User: The target is DNA-deoxyinosine glycosylase from Gammaproteobacteria.

Target sequence: MPGFPPLLGENADVLILGSMPSQRSLASRQYYAHPQNSFWWLMSKLCDFDSTLDYRNRAKRLTAAGYAVWDVLYDCERPGSLDSAIHRDGQTPNAFAALLAEHPEIRLLAFNGAAAEKLFHRHCGELIKRLELSSVRLPSSSPAMAILSKTQKLEQWRKLLT

Starting minibinder: SKEEKEFRKKLVEKLVKGLKKLATKIIKKIIEDPEKKEAAKKLLKIVIKVLKLLKKIYEKLDLDRSFANDIEDFIDEAEERLN

Co-folded model of the target and the binder:
């Protein structure tokens, strides 16, 4: 699949989705790379690992705990490629039908923020019904969503454990 | 022009950042001051309406939707405080 590939282990149960990859994440090839993004801190508490581990080790702990990561919208390393993807507003969803067919063990979609949820339903809403998936919306881990502290976000993100 | 669009984009970004700070202060009053809670909720509704308008304007000015998505996430959380 073109674009930023999902972070995925062998037996993912939950797919966590942001709206689109950030420029920093694309440049580093690391999900949620911004130091102020609370994603890795939140997951470190849910999966019981040290958030100061390097990315490779954080990703291993995350996927071993049954979590996969992707984004709703594709972002191409070659900007001109998006024009061939038939989108007038510059939005191309990732190929979720193919991913979910390859990984039927994924039964829960966890939206990292309201924008991700709305975008997924706009582009891929029929997949949730067809595949009978569950979903949950979580408060965004982005530092731009500062109404909640990290601890308050964690209280909500604990929904992933139920 | 491209310069005019970039100027308007940065102006909207500055307005949004200020309104997000204002909304956060209002939310603190909703939580912390029962006597002013209902008045604060009314003001929060107004700030949210303006944020929604600025989000729509921003979406027309910029193909990169990351800032608009941040506004959407903020609005969703702020609306929880009106319940």
């Amino acid at each position: 699949m073109p674009g930023f590939p999902p972070l995925l282990g062998e037996n993912a149960d939950v797919l966590i989705l942001g709206s689109m990859p950030s420029q920093r994440s694309l440049a580093s090839r690391q999900y949620y790379a911004h130091p102020q993004n609370s994603f890795w801190w939140l997951m470190s508490k849910l999966c019981d690992f040290d958030s100061t581990l390097d990315y490779r080790n954080r990703a291993k702990r995350l996927t071993a705990a049954g979590y996969a990561v992707w984004d709703v919208l594709y972002d191409c390393e070659r900007p001109g490629s998006l024009d061939s993807a038939i989108h007038r507003d510059g939005q191309t969803p990732n190929a979720f039908a193919a991913l979910l067919a390859e990984h039927p063990e994924i039964r829960l979609l966890a939206f990292n923020g309201a924008a991700a949820e709305k975008l997924f339903h706009r582009h891929c809403g029929e997949l949730i019904k067809r595949l009978e998936l569950s979903s949950v919306r979580l408060p965004s881990s982005s530092p731009a969503m500062a109404i909640l502290s990290k601890t308050q976000k964690l209280e909500q993100w604990r929904k992933l454990l139920t | 022009s491209k310069e005019e669009k970039e100027f308007r984009k940065k102006l909207v970004e500055k307005l949004v950042k200020g309104l997000k700070k204002l909304a956060t202060k209002i939310i603190k009053k909703i939580i912390e001051d029962p006597e002013k809670k209902e008045a604060a909720k009314k003001l929060l509704k107004i700030v949210i309406k303006v944020l929604k308008l600025l989000k729509k304007i921003y979406e027309k000015l910029d193909l990169d939707r990351s800032f608009a998505n941040d506004i959407e996430d903020f609005i969703d959380e702020a609306e929880e405080r009106l319940n």

Advisor: Nothing here has been measured in an assay; all structures and effects on binding are a model's predictions.

User: With the starting design as the baseline, what does K45P/D73E do?

Advisor: The binder's K45, in helix 2, has no lasting target contact. D73, in helix 3, lies against the target's G113 and S140 and hydrogen-bonds to S140 and the backbone of A114 and A115. Predicted affinity is far lower, and the model cannot place the mutant reliably. Glutamate may be too long for those hydrogen bonds, or proline may disrupt helix 2.

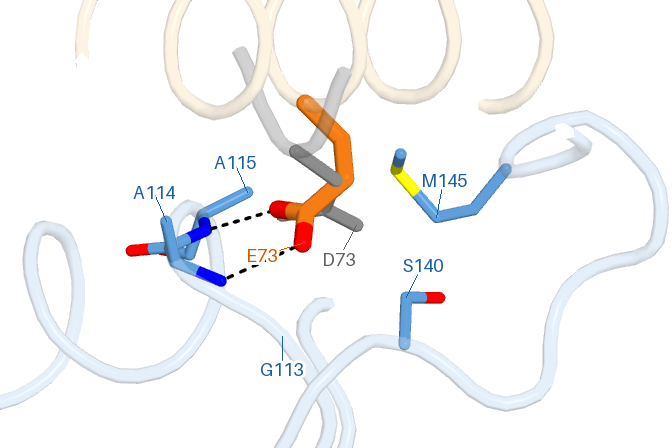
D73E near the target's G113, A114, A115 and S140, with the old side chain gray, the new one orange and target residues blue. Here and below, any dashes link polar atoms that lie close in one sampled model; the text follows the consensus of the predictions, so the two can differ.

User: What about E77Q?

Advisor: E77, in the binder's helix 3, rests on the target's loop residues M145, I147 and L148. The mutant is much less likely to bind, by the model, and has no dependable pose. Glutamine keeps the size but drops the charge, so the carboxylate seems important, though these nonpolar contacts don't explain why.

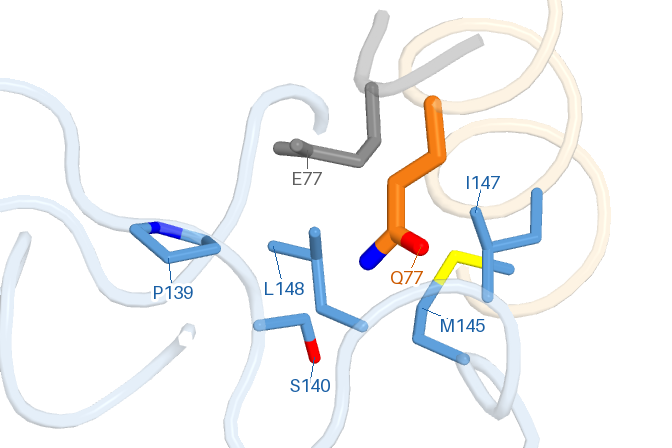
E77Q beside the target's M145, I147 and L148.

User: And V12Y/E72I/D73E?

Advisor: V12, in helix 1, makes no consistent target contact. E72, in helix 3, lies on the target's A115 and K118 and forms a salt bridge with that lysine, while D73 hydrogen-bonds nearby. This is expected to be a far weaker binder, with no trustworthy placement. Isoleucine cannot make the salt bridge, and the recurrence of D73E makes it a suspect, but neither change is isolated.

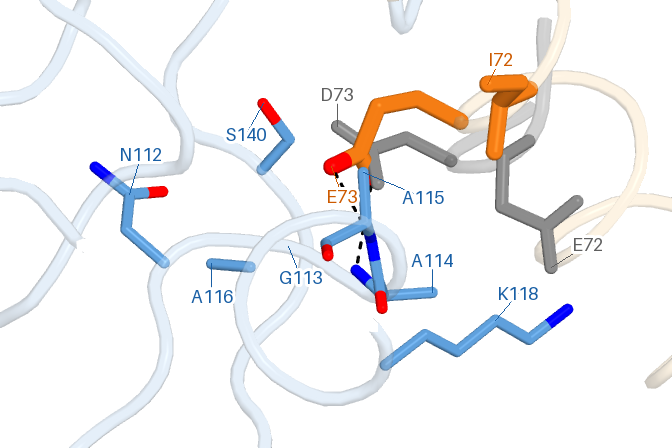
D73E and E72I near the target's G113, A114, A115, K118 and S140.

User: How does N69I fare?

Advisor: N69, in helix 3, hydrogen-bonds to the target's S19 and sits against S19 and A115. Predicted affinity is essentially unchanged, so the baseline stays. Isoleucine keeps both neighbors and reaches the target's M20, but the S19 hydrogen bond goes, as does the one from the binder's D73 to S140. Added nonpolar contact may offset those losses.

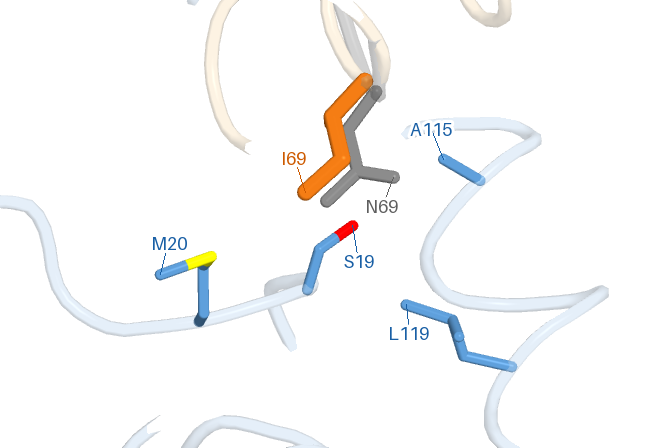
N69I among the target's S19, M20, A115 and L119.

User: What happens with T24I?

Advisor: T24, in helix 1, only grazes the target's I147. Predicted affinity is higher, and T24I joins the baseline. Isoleucine settles against the target's A146, and elsewhere the binder's D76 now packs against the target's R137. Replacing a hydroxyl with more hydrocarbon probably suits this hydrophobic loop.

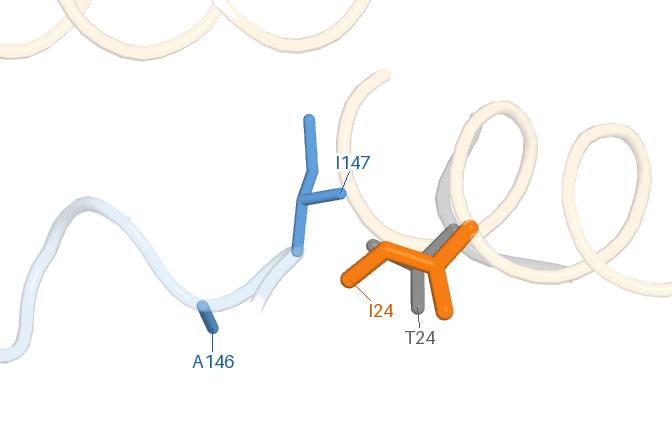
T24I next to the target's A146 and I147.

User: What does L61N/L63E/F74Y do?

Advisor: L61, in helix 2, has no lasting target contact, and L63, in the following loop, brushes the target's E77 and R88. F74, in helix 3, leans on the target's I147. The mutant is expected to be a weaker binder, so the baseline holds. Y74 still meets I147, while N61 and E63 have no regular target partner. The contacts say little about the cause; losing the leucines may loosen the binder's fold, or the tyrosine hydroxyl may fit poorly.

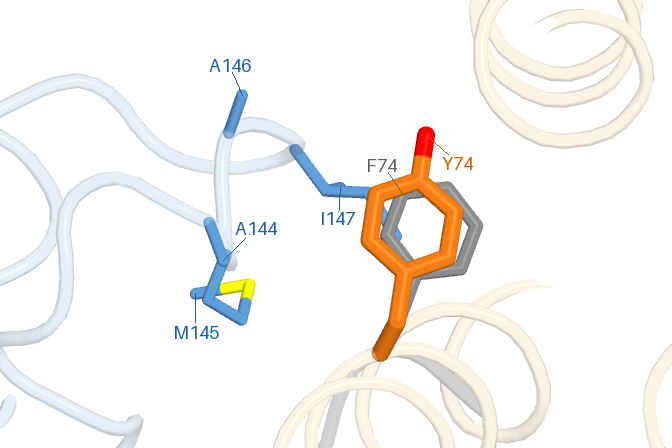
F74Y by the target's A144, M145, A146 and I147.

User: And K17E/D62G/R65P?

Advisor: Neither K17, in helix 1, nor D62, in the loop before helix 3, consistently touches the target. R65, in helix 3, sits near the target's R88, positive beside positive. By the model, this mutant is more likely to bind, and all three changes enter the baseline. P65 rests on the target's M20, while E17 and G62 remain off the interface. Trading repulsion for nonpolar contact is a plausible reason, and proline often suits the start of a helix, but the credit belongs to the set.

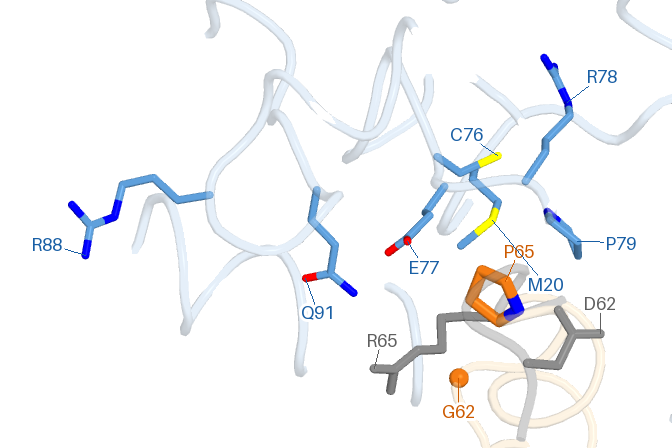
R65P and D62G near the target's M20, R78, P79 and R88.

User: How about S66T/E72D/D76S?

Advisor: All lie in helix 3. S66 skims the target's M20, E72 lies on A114 and A115 and pairs with K118, and D76 lies on A114 and R137, forming a salt bridge with the arginine. Predicted affinity is lower, and the changes are dropped. T66 still only skims M20. D72 keeps its salt bridge but loses the alanines, and S76 hardly reaches its neighbors, although the binder's E80 now pairs with R137. The shorter side chains probably leave this face less well filled.

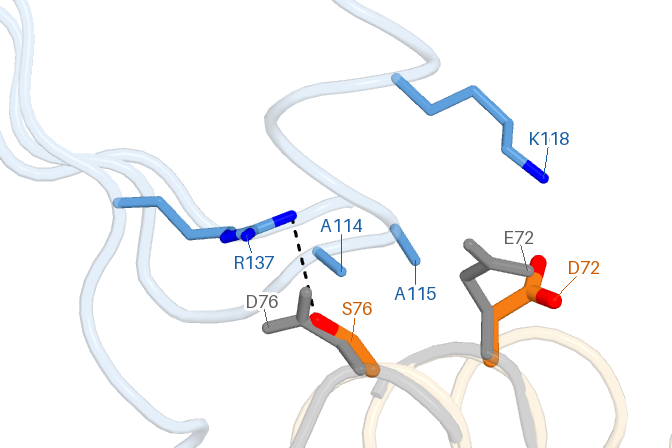
E72D and D76S facing the target's A114, A115, K118 and R137.

User: What comes of D73K/A78M/R81K?

Advisor: In this baseline D73 lies on the target's G113 and S140 and hydrogen-bonds to the backbone of A114 and A115. Further along helix 3, A78 lightly touches the target's I147, and R81 brushes I147 and L148. The model finds the mutant far less likely to bind and gives no reliable pose. Lysine cannot accept hydrogen bonds from backbone NH groups as aspartate can, making D73K the likeliest cause, though the other changes may contribute.

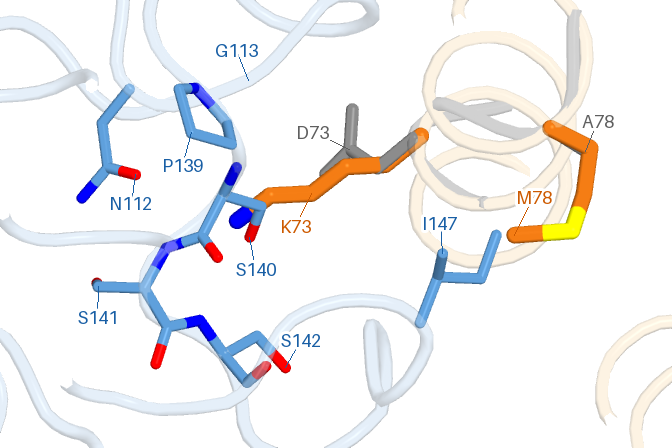
D73K and A78M, laid onto the baseline's pose, near the target's G113, S140 and I147.

User: And D70E/D73I/D76E?

Advisor: D70, also in helix 3, contacts the target's A144. D73 holds the backbone of the target's A114 and A115, and D76 pairs with its R137. Predicted affinity is much lower, again without a credible placement. Isoleucine offers no side-chain hydrogen bonds, and the longer acids could also fit badly. Every replacement of D73 so far accompanies a large predicted loss, though always alongside other changes.

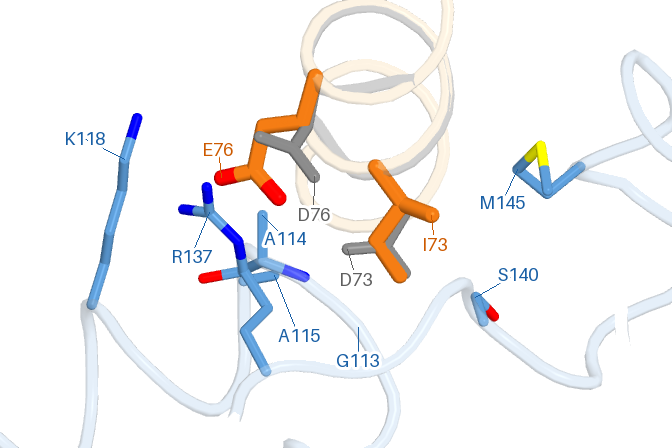
D73I and D76E, overlaid on the baseline's pose, by the target's A114, A115, R137 and S140.

User: What does I24M/F74L/D76W do?

Advisor: I24 rests on the target's A146, F74 on I147, and D76 on A114 and R137, with its salt bridge. A much weaker binder is expected, and the pose shifts. M24 only grazes I147, L74 meets M145 and I147, and W76 spreads over A114, R137, L138 and P139 without the salt bridge. The binder's E17, K20 and D70 gain contact with the target's M145, but its E77 loses that contact, and K20 loses its hydrogen bond to the target's A144 backbone. The bulky tryptophan may push the binder out of position, so that new contacts displace more useful ones.

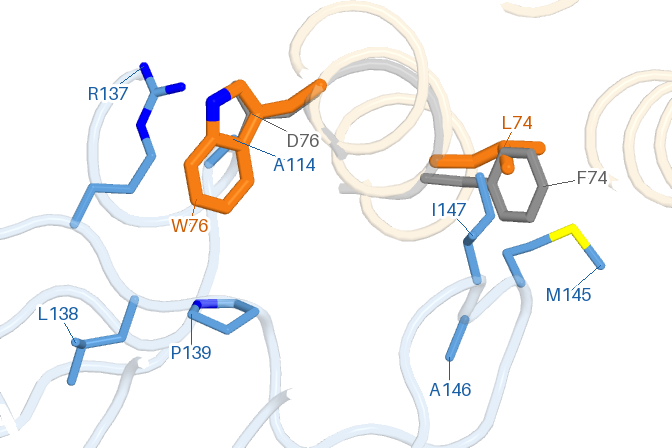
D76W and F74L against the target's A114, R137, P139, M145 and I147.

User: How does S66G fare?

Advisor: S66 has only a glancing contact with the target's M20. The mutant is about as likely to bind, by the model, and the baseline keeps serine. Glycine brushes M20 too, suggesting that the serine side chain contributes little.

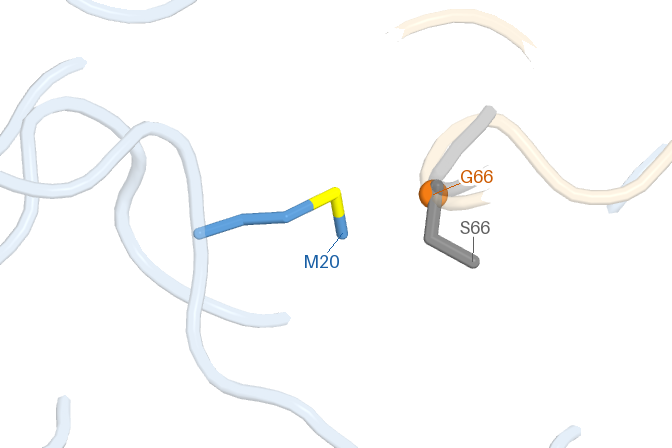
S66G beside the target's M20.

User: What about E72D alone?

Advisor: E72 lies across the target's A114 and A115 and forms a salt bridge with K118. With this change, predicted affinity is lower, so glutamate stays. Aspartate hardly touches those residues, and regaining the hydrogen bond from the binder's D73 to the target's S140 does not compensate. Since the charge is the same, glutamate's extra reach probably matters. This may also explain some of the predicted loss in S66T/E72D/D76S.

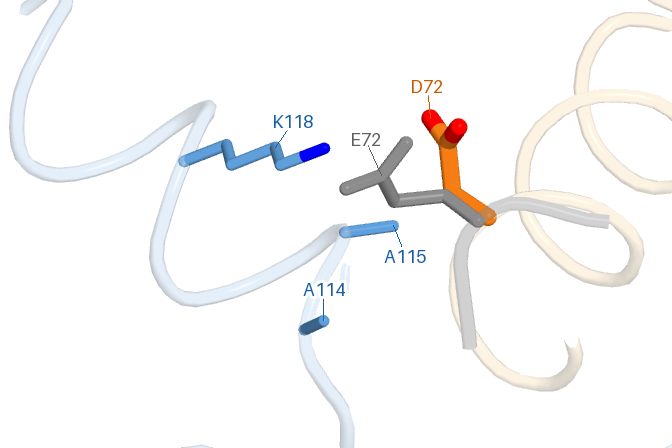
E72D opposite the target's A114, A115 and K118.

User: And I24E/E77R?

Advisor: I24 contacts the target's A146, and the binder's E77 lies on M145, I147 and L148. The mutant is far less likely to bind, according to the model, which settles on no reliable pose. I24E puts a charge against a hydrophobic loop, and E77R reverses one that E77Q already suggested is needed. Either could be responsible.

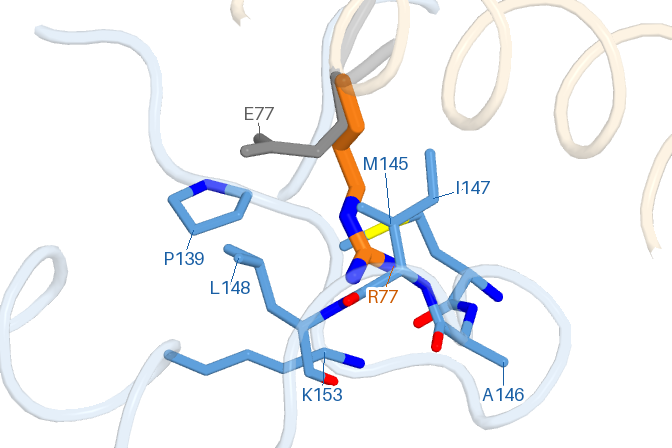
E77R, laid onto the baseline's pose, near the target's M145, I147, L148 and K153.

User: What happens with I31K/R81Q?

Advisor: I31, in helix 1, has no lasting target contact, and R81 just brushes the target's I147 and L148. This is expected to be a stronger binder, and both changes pass into the baseline. K31 lightly touches the target's Q152, Q81 lies against I147, and the binder's I24 now reaches I147 too. Closer packing around that isoleucine may explain the gain, though neither change appears alone.

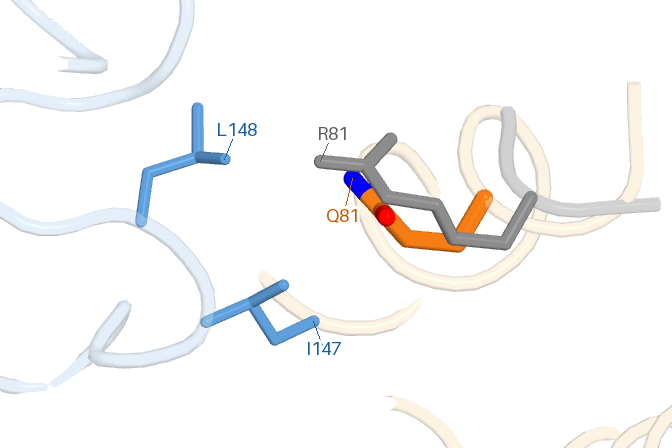
R81Q next to the target's I147 and L148.

User: What does E72H/D76G/A78L do?

Advisor: In this baseline E72 lies on the target's A114 and A115, without the K118 salt bridge. D76 contacts A114 and pairs with R137, and A78 skims I147. Predicted affinity is lower, leaving the baseline in place. H72 contacts A114, A115 and K118, and L78 reaches I147, but G76 scarcely meets the target. Losing D76's salt bridge and putting flexible glycine in a helix may outweigh the added packing.

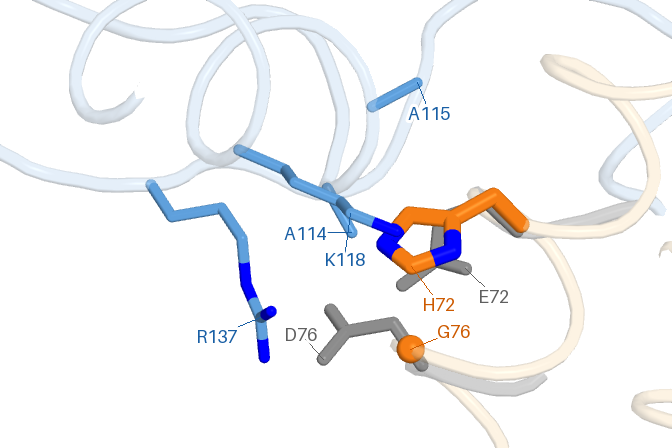
E72H and D76G near the target's A114, A115, K118 and R137.

User: Which design is best overall?

Advisor: The one carrying K17E/T24I/I31K/D62G/R65P/R81Q. It has a confidently modelled interface and is expected to be a far stronger binder than the starting design.

Final sequence: SKEEKEFRKKLVEKLVEGLKKLAIKIIKKIKEDPEKKEAAKKLLKIVIKVLKLLKKIYEKLGLDPSFANDIEDFIDEAEEQLN

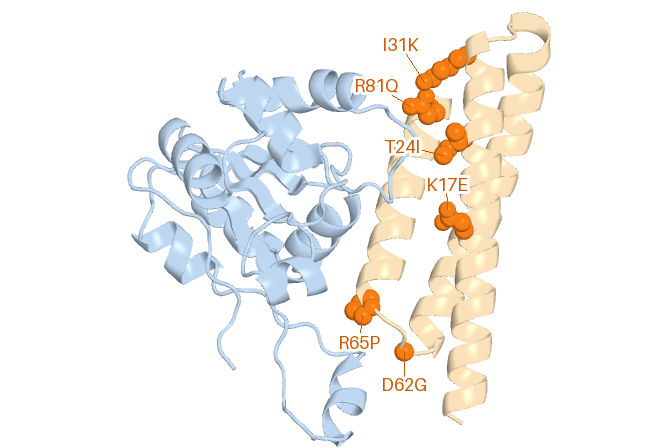
The final complex, with the target pale blue, the binder pale orange and side chains that differ from the start as orange spheres.

User: What does this target want from a binder?

Advisor: The predictions favor keeping the acidic face of helix 3. That means a short hydrogen-bond acceptor, D73, at the backbone of the target's A114 and A115; E72, long enough to lie across those alanines; D76 paired with the target's R137, joined by E80; and E77 against the target's M145, I147 and L148. Single changes support E72 and E77, while the case for D73 and D76 rests on combined ones.

They also favor close, uncharged packing on the target's A146 and I147, supplied by the binder's I24, I27, F74 and Q81, with K20 and D70 holding the neighboring A144. Near the target's M20, the favored design has P65 in place of an arginine close to the target's R88. Binder position 69 accepts asparagine or isoleucine, and 66 serine or glycine.

The model argues against replacing D73, removing E77's charge or shortening E72. Less certainly, it disfavors a charge at position 24 and either a bulky or a tiny neutral residue at 76.